The target is a CBS domain protein from Halobacteria.

Target sequence: MSLDDLMRTDVVTTAPETPVDKVAAVMRDENVGSVVVVADGTPVGLVTDRDIAVRVAAGGEDPSTLTAESAMTPDPVTVDDDTGVFDLCTTMCDHEVRRMPVTDDGELVGIVTLDDLIVLLTAELGNLAGVIGAESPPY

Starting antibody Fv, numbered sequentially along each chain: VH: QVQLQQPGAELVKPGASVRLSCKASGYKLTGFRSYWVRQRPGQGLQSIGGIRTSNGNTNFNERFKTKATLTVDKSSSIAYLQLNSLTSEDSAVYYCTRDKPFTIDDIFRYWGQGTLVTVSA VL: DIQMTQTTSSLSASLGDRVTISCRASQDVHKMLNWYQQKPDGTVKLLIYYAKTLNSGVSSRFSGSGSGTDYSLTIKNLEQEDIATYFCQQSYDTPVTFGGGTKLEIK

Predicted structure:
């Protein structure tokens, strides 16, 4: 199973220089909770709606001057686009992350999420349970 | 190496509709935001609106909400601008533009050559 | 909507000159300000984004500056191919808007 079947290619990105009020407006309009910060095609950070809430609502920083680079979590955990599903699960678990940018030779090509992975794995478990049910006696 | 291909001209009658196409090549991924920009004869550039190719979400310049419809064919990488109820005031060059994949920055990095729409009886 | 104003609609200069084209926004656009060149044949290309960042493949004779509401594009050592109309555009707020353009002619 390749990441091409699992990863989302509708990931939302921004430049490091983008003010976070614009990032937040795009989160609202695109209905996403996070945005990947990209420099020269390479993912360099993640900004979440929580990051913005903490910096702005709790921290009182001006969202029109605070940049994505200043608010982001730098150096996101990434996976190559040829990574297997088992290794993907291990990586998410080891790093305790819910989403990872997918790269091809360092260039962003998509994103994979825990939710999508669980949906996929649940569907595969359902298929396998069907095989077990077909072979099991009614009683 | 991104290229945006538009037809050169369209001649249409008042009251008709026209659908302008913009085909992208040189992209490997979806998730672009495709924009349209109008330039009337002798005038400057005016944004019509944009559409995100991955989900079809649109944002319009308010003055074009009833005049224009934006759509995209994700499988062919073609973006469409439909103009309705044409009048002579709609005669203009219509450019398609796109940013880099996935970006939300609304920077018009790639431009088509434009389609000249002429509305005449 | 944010109004973008280029008060100089036409500008004449000589080959080798240095010219500066101004752009003013009706409110702070936080350096989310881009510059485009439209050649006489209608071809448009991006020159500068984020007020001062030079787009790939664009000559270093072009530079941008400014902040807040006031921005400028500078062209050094004017060449014949610089004959064009130059537009600023803010990308801070929707809808994105353009200035009225400044037509550059070489005398």
């Amino acid at each position: 199973m390749s990441l091409d079947d699992l990863m989302r290619t509708d990931v939302v990105t921004t430049a490091p220089e983008t003010p976070v009020d614009k990032v937040a407006a795009v989160m609202r309009d695109e209905n996403v909770g996070s945005v990947v910060v990209v420099a020269d095609g390479t993912p360099v950070g993640l900004v979440t709606d929580r990051d913005i809430a903490v910096r702005v609502a709790a921290g009182g920083e001006d969202p029109s001057t605070l940049t994505a680079e200043s608010a982001m979590t730098p150096d996101p955990v990434t996976v190559d686009d040829d990574t297997g599903v088992f290794d993907l699960c291990t990586t998410m678990c080891d790093h305790e992350v819910r989403r990872m940018p997918v790269t091809d030779d360092g260039e962003l090509v998509g994103i994979v999420t825990l939710d999508d992975l669980i949906v996929l794995l649940t569907a595969e478990l359902g298929n396998l349970a069907g095989v077990i049910g077909a072979e099991s006696p009614p009683y | 190496q991104v290229q945006l291909q538009q037809p050169g001209a369209e001649l249409v009658k008042p009251g008709a509709s026209v659908r302008l196409s913009c085909k992208a090549s040189g992209y490997k991924l979806t998730g672009f935001r495709s924009y349209w920009v109008r330039q009337r004869p002798g005038q400057g550039l005016q944004s019509i609106g944009g559409i995100r190719t991955s989900n079809g979400n649109t944002n319009f310049n308010e003055r074009f909400k009833t005049k224009a419809t934006l759509t995209v064919d994700k499988s062919s990488s073609i973006a469409y601008l439909q103009l309705n109820s044409l009048t002579s005031e709609d005669s203009a060059v219509y450019y398609c533009t796109r940013d880099k994949p996935f970006t939300i920055d609304d920077i018009f990095r790639y431009w088509g050559q434009g389609t000249l729409v002429t509305v005449s009886a | 909507d944010i109004q973008m104003t280029q008060t100089t609609s036409s500008l004449s200069a000589s080959l080798g000159d240095r010219v500066t084209i101004s752009c003013r926004a009706s409110q702070d656009v936080h350096k989310m300000l881009n510059w485009y060149q439209q050649k006489p044949d209608g071809t448009v290309k991006l020159l500068i984004y984020y007020a001062k960042t030079l787009n790939s493949g664009v000559s270093s004779r072009f530079s941008g500056s400014g902040s807040g509401t006031d921005y400028s594009l500078t062209i050094k050592n004017l060449e014949q191919e610089d004959i064009a109309t130059y537009f600023c555009q803010q990308s801070y707020d929707t809808p994105v808007t353009f200035g009225g353009g400044t037509k550059l002619e070489i005398k």

All structures and outcomes here are computed predictions, and none has been measured.

## Step 1: VH D105N and VL H30N

Together, VH D105N and VL H30N bring a large predicted loss. In the starting design, VH Asp105 in CDR-H3 hydrogen-bonds to target Thr14, while VL His30 in CDR-L1 rests against target Pro19 and Ser64 and hydrogen-bonds to the Ser64 backbone. Asparagine removes a charge at the first site and a ring at the second. The edited Fv has no reliable placement on the target, and the loss cannot be assigned to either edit. Both are dropped.

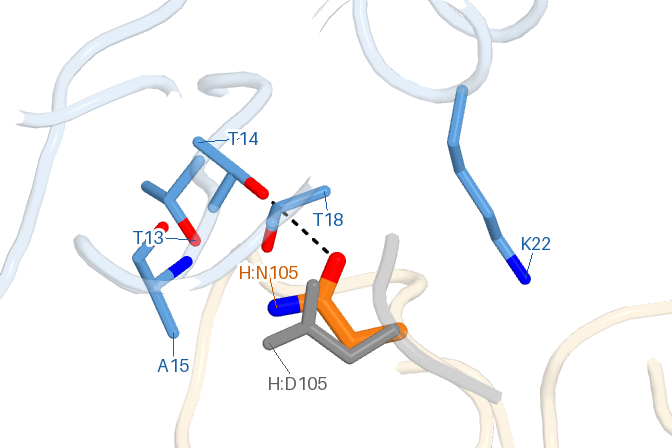
VH D105N near target Thr14, Ala15 and Thr18, with the old side chain in gray, the new one in orange and target residues in blue. Dashes in these pictures mark polar contacts in a single prediction; a bond that most other predictions lack is treated as absent in the text.

## Step 2: VL H30F

VL H30F gives a predicted loss. Phenylalanine keeps a flat ring but lacks the nitrogens that let histidine hydrogen-bond to the target Ser64 backbone. That polar contact may matter, although the modelled complex is too uncertain to confirm it. His30 stays.

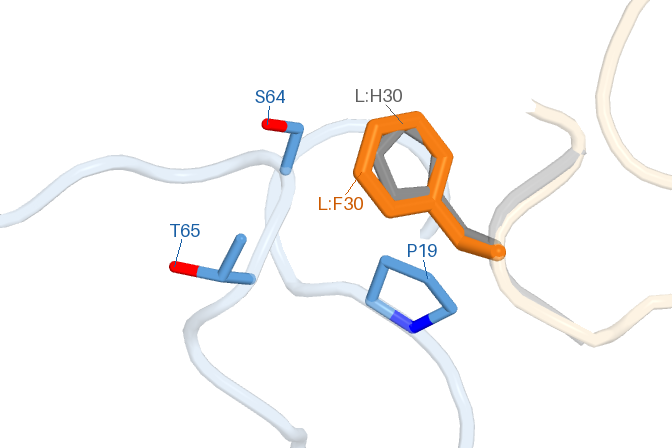
VL H30F beside target Pro19, Ser64 and Thr65.

## Step 3: VL S91K

A large predicted loss follows VL S91K. Ser91, in CDR-L3, hydrogen-bonds through its backbone to target Lys22. Lysine could in principle keep that bond, but it brings a long, positive side chain close to a target lysine. Crowding or repulsion is plausible, with no trustworthy structure to distinguish them. The edit is discarded.

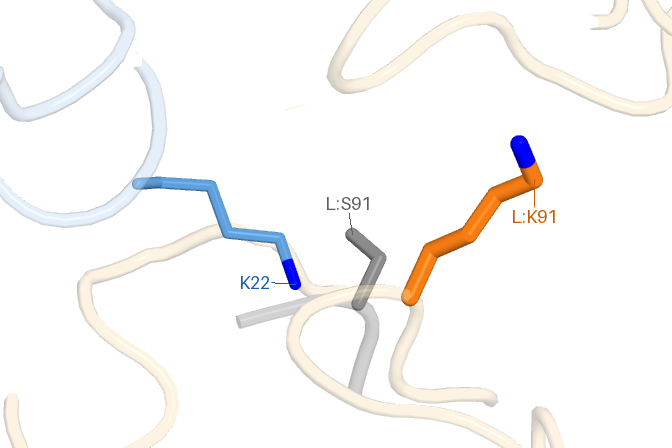
VL S91K with target Lys22.

## Step 4: VH F102R and VL Y92H

Combining VH F102R with VL Y92H produces a large predicted loss. VH Phe102 in CDR-H3 lies against target Thr9 and Val11 and pairs its backbone with that of Thr13. VL Tyr92 in CDR-L3 covers target Pro19 and Asp21 and hydrogen-bonds to the latter. Arginine puts charge on a largely nonpolar patch, and histidine has less reach than tyrosine. Either could explain why no clear binding mode emerges, and neither is kept.

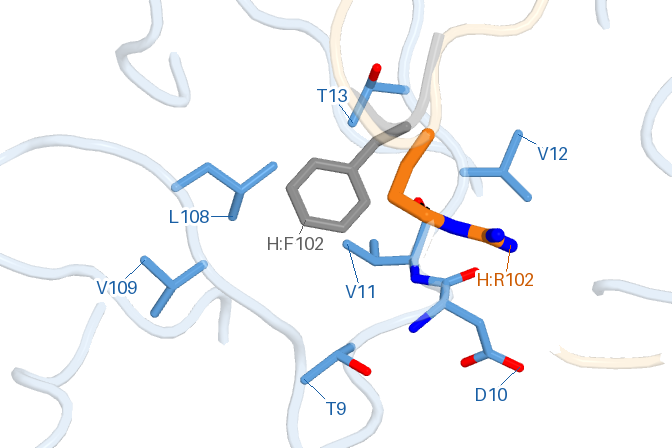
VH F102R among target Thr9, Val11, Thr13, Leu108 and Val109.

## Step 5: VL Y50M and VL Y92W

With VL Y50M and VL Y92W, the predicted loss is large. Tyr50 in CDR-L2 sits against target Ala15 and Glu17, and methionine replaces its ring with a flexible chain. At VL 92, tryptophan is bulkier than tyrosine and lacks its hydroxyl, a likely partner for target Asp21. The new contacts cannot be predicted with confidence, and both tyrosines remain.

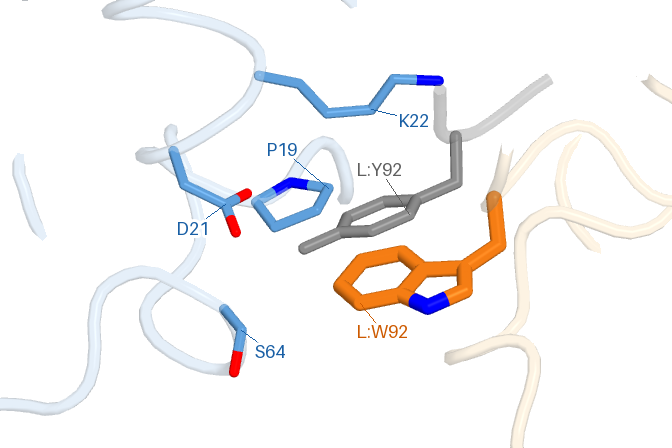
VL Y92W near target Pro19, Asp21, Lys22 and Ser64.

## Step 6: VH D105V

VH D105V leaves predicted binding essentially unchanged. Valine gives up the hydrogen bond to target Thr14 and only grazes Thr18, and the neighbouring VH Asp106 loses its salt bridge to target Lys22. Neither polar contact seems essential here, perhaps because burying a charge has a cost that offsets the bond it forms. The starting design is still the best design so far.

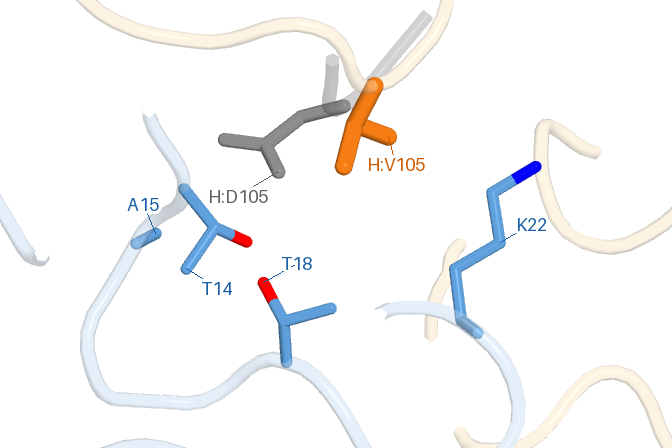
VH D105V near target Thr14, Ala15, Thr18 and Lys22.

## Step 7: VH R33Y and VL H30Y

The pair VH R33Y and VL H30Y results in a predicted loss. VH Arg33 in CDR-H1 forms a salt bridge with Glu30 on a target helix, which neutral tyrosine cannot reproduce. At VL 30, tyrosine can hydrogen-bond, but its donor lies farther out than histidine's and may miss the target Ser64 backbone. The placement is uncertain, the two effects are not separated, and both edits are dropped.

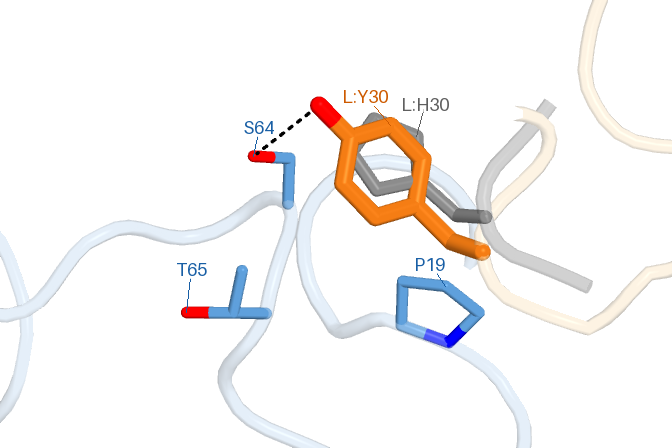
VL H30Y beside target Pro19, Ser64 and Thr65.

## Step 8: VH L29F and VH D106W

VH L29F and VH D106W lead to a predicted loss. Leu29 in CDR-H1 has no consistent target contact, whereas Asp106 pairs with target Lys22. That salt bridge disappears without net cost in step 6, so added bulk at either position may be the greater problem. No dependable complex is available to check this, and neither edit is carried forward.

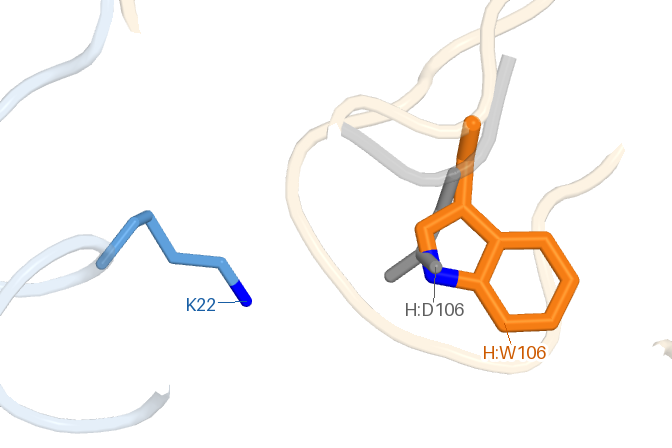
VH D106W with target Lys22.

## Step 9: VL D93R

VL D93R delivers a large predicted gain. Asp93 in CDR-L3 makes no lasting contact with the target, but arginine forms a salt bridge with target Asp21. Reversing the charge probably helps both by adding attraction and by removing a negative group near an acidic surface. This becomes the best design so far.

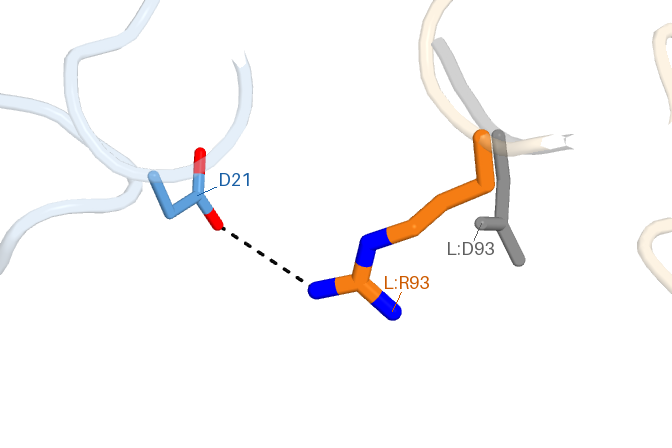
VL D93R with target Asp21.

## Step 10: VH S54T and VL Y92I

Adding VH S54T and VL Y92I to the Arg93 design causes a predicted loss. In CDR-H2, threonine sits more firmly against target Asp10 than serine does. VL Ile92 touches target Pro19 and Lys22 but loses the tyrosine's packing and hydrogen bond with Asp21. That is the likelier cause, since every tested replacement of Tyr92 accompanies a loss, though none is made alone. Both edits are set aside.

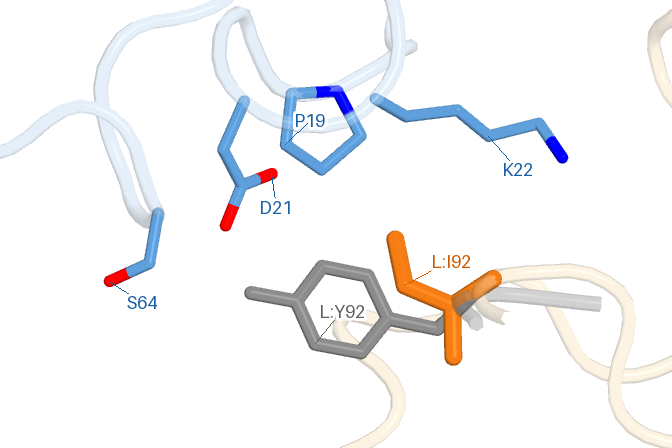
VL Y92I near target Pro19, Asp21, Lys22 and Ser64.

## Step 11: VH F102I

For VH F102I, the outcome is a predicted loss. In the best design so far, Phe102 spans target Val11, Thr13, Leu108 and Val109. Isoleucine keeps the packing and backbone bond with Thr13 but loses the rest. VH Arg52 and Asp105 also lose their hydrogen bonds to the target Val11 backbone and Thr14, respectively.

New contacts, from VH Leu29 to target Val109 and VH Thr30 to target Thr9, do not compensate. The patch appears to need a broad ring as well as hydrophobicity, and Phe102 is retained.

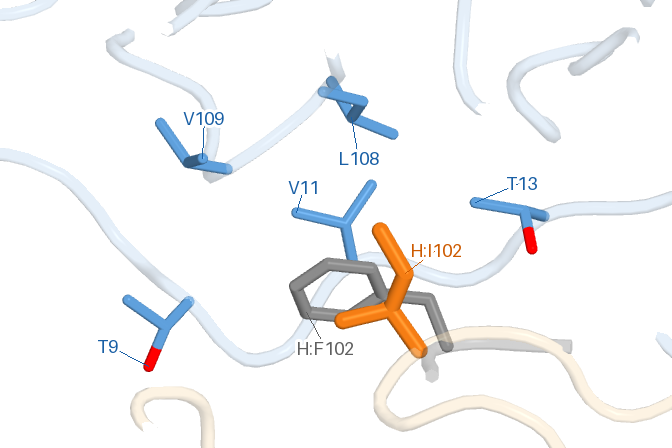
VH F102I among target Thr9, Val11, Thr13, Leu108 and Val109.

## Step 12: VH R33Y and VH R52N

A predicted loss comes with VH R33Y and VH R52N. Both arginines form salt bridges with target Glu30, and Arg52 in CDR-H2 also bonds to the target Val11 backbone. After the edits, Tyr33 only brushes Glu30, while VH Asn52 and Asn55 hydrogen-bond to it and VH Thr103 gains a bond to target Thr13. These neutral bonds seem a poor substitute for charge pairing, and the arginines stay.

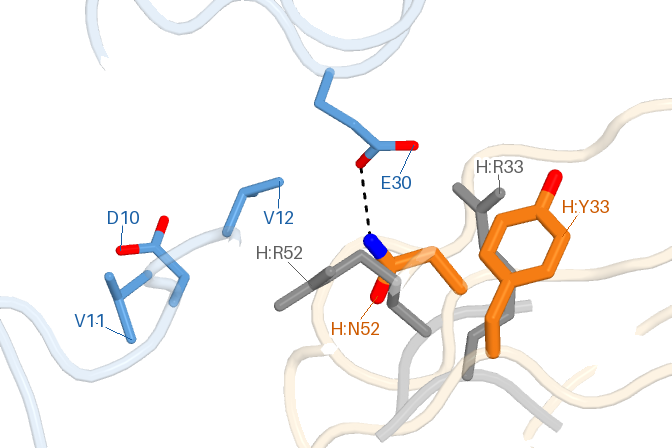
VH R52N and VH R33Y near target Asp10, Val11, Val12 and Glu30.

## Step 13: VH G31N and VL Y50F

VH G31N with VL Y50F yields a predicted gain. Gly31 in CDR-H1 has no regular target contact, whereas asparagine hydrogen-bonds to the backbone of target Thr9 and Val11, and VH Arg52 gives up its bond to Val11. VL Phe50 stays against target Ala15 but no longer meets Glu17. The amide's fit to exposed backbone is an appealing explanation, but removing the tyrosine hydroxyl could also contribute. Both edits enter the best design so far.

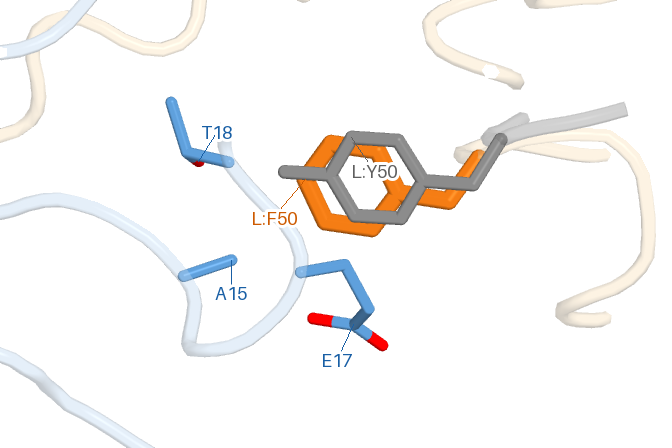
VL Y50F beside target Ala15, Glu17 and Thr18.

## Step 14: VH T103S and VL T94R

VH T103S and VL T94R bring a predicted gain. VH 103 only skims target Thr13 as either residue. VL Thr94 in CDR-L3 has no persistent contact, but arginine lies along target Val26 and forms a salt bridge with Glu30. VH Asn57 also comes against target Glu30, and VH Phe102 against Val12. Arginine's nonpolar stem and charged tip suit this helix and probably drive the gain, though the edit is not tested alone. Both edits are kept.

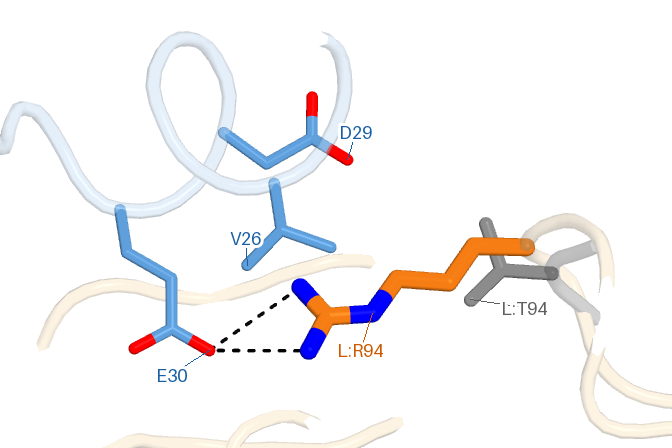
VL T94R near target Val26, Asp29 and Glu30.

## The final design

The best design overall carries VH G31N and T103S with VL Y50F, D93R and T94R. It shows a large predicted gain over the start, and its interface is modelled with confidence. The salt bridge from VL Arg93 to target Asp21 is not among its steady contacts, so that edit's benefit may lie partly in the general charge match.

Final sequences: VH: QVQLQQPGAELVKPGASVRLSCKASGYKLTNFRSYWVRQRPGQGLQSIGGIRTSNGNTNFNERFKTKATLTVDKSSSIAYLQLNSLTSEDSAVYYCTRDKPFSIDDIFRYWGQGTLVTVSA VL: DIQMTQTTSSLSASLGDRVTISCRASQDVHKMLNWYQQKPDGTVKLLIYFAKTLNSGVSSRFSGSGSGTDYSLTIKNLEQEDIATYFCQQSYRRPVTFGGGTKLEIK

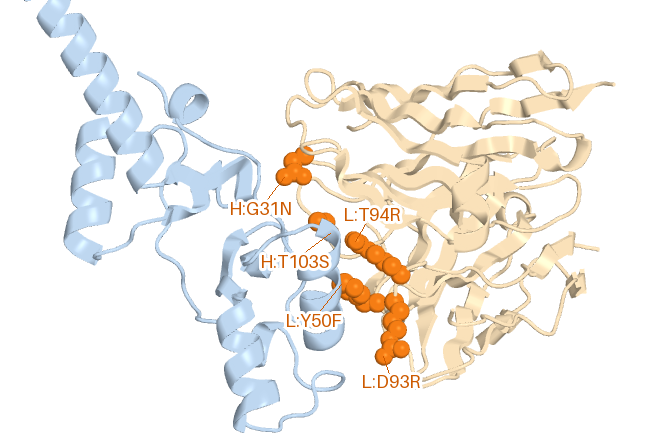
The final complex, with the target in pale blue, the binder in pale orange and side chains that differ from the start as orange spheres.

## What the target wants from a binder

The predictions favor positive charge facing the target's acidic helix residues: arginines at VH 33, VH 52 and VL 94 around Glu30, and at VL 93 near Asp21. They also favor phenylalanine at VH 102, over the target patch around Val11, Leu108 and Val109. Beside it, VH Ile104, never varied, covers target Val12, Val26 and Val35, and VH Asn31 supplies an amide for the target backbone.

Around target Pro19, the predictions favor rings that also hydrogen-bond, namely VL His30 and Tyr92, with a small residue at VL 91. Phenylalanine serves at VL 50, and VH 105 tolerates valine. Best avoided are lysine at VL 91 beside target Lys22, losing the ring at VH 102, a purely nonpolar ring at VL 30, and neutral replacements for the arginine pair at target Glu30.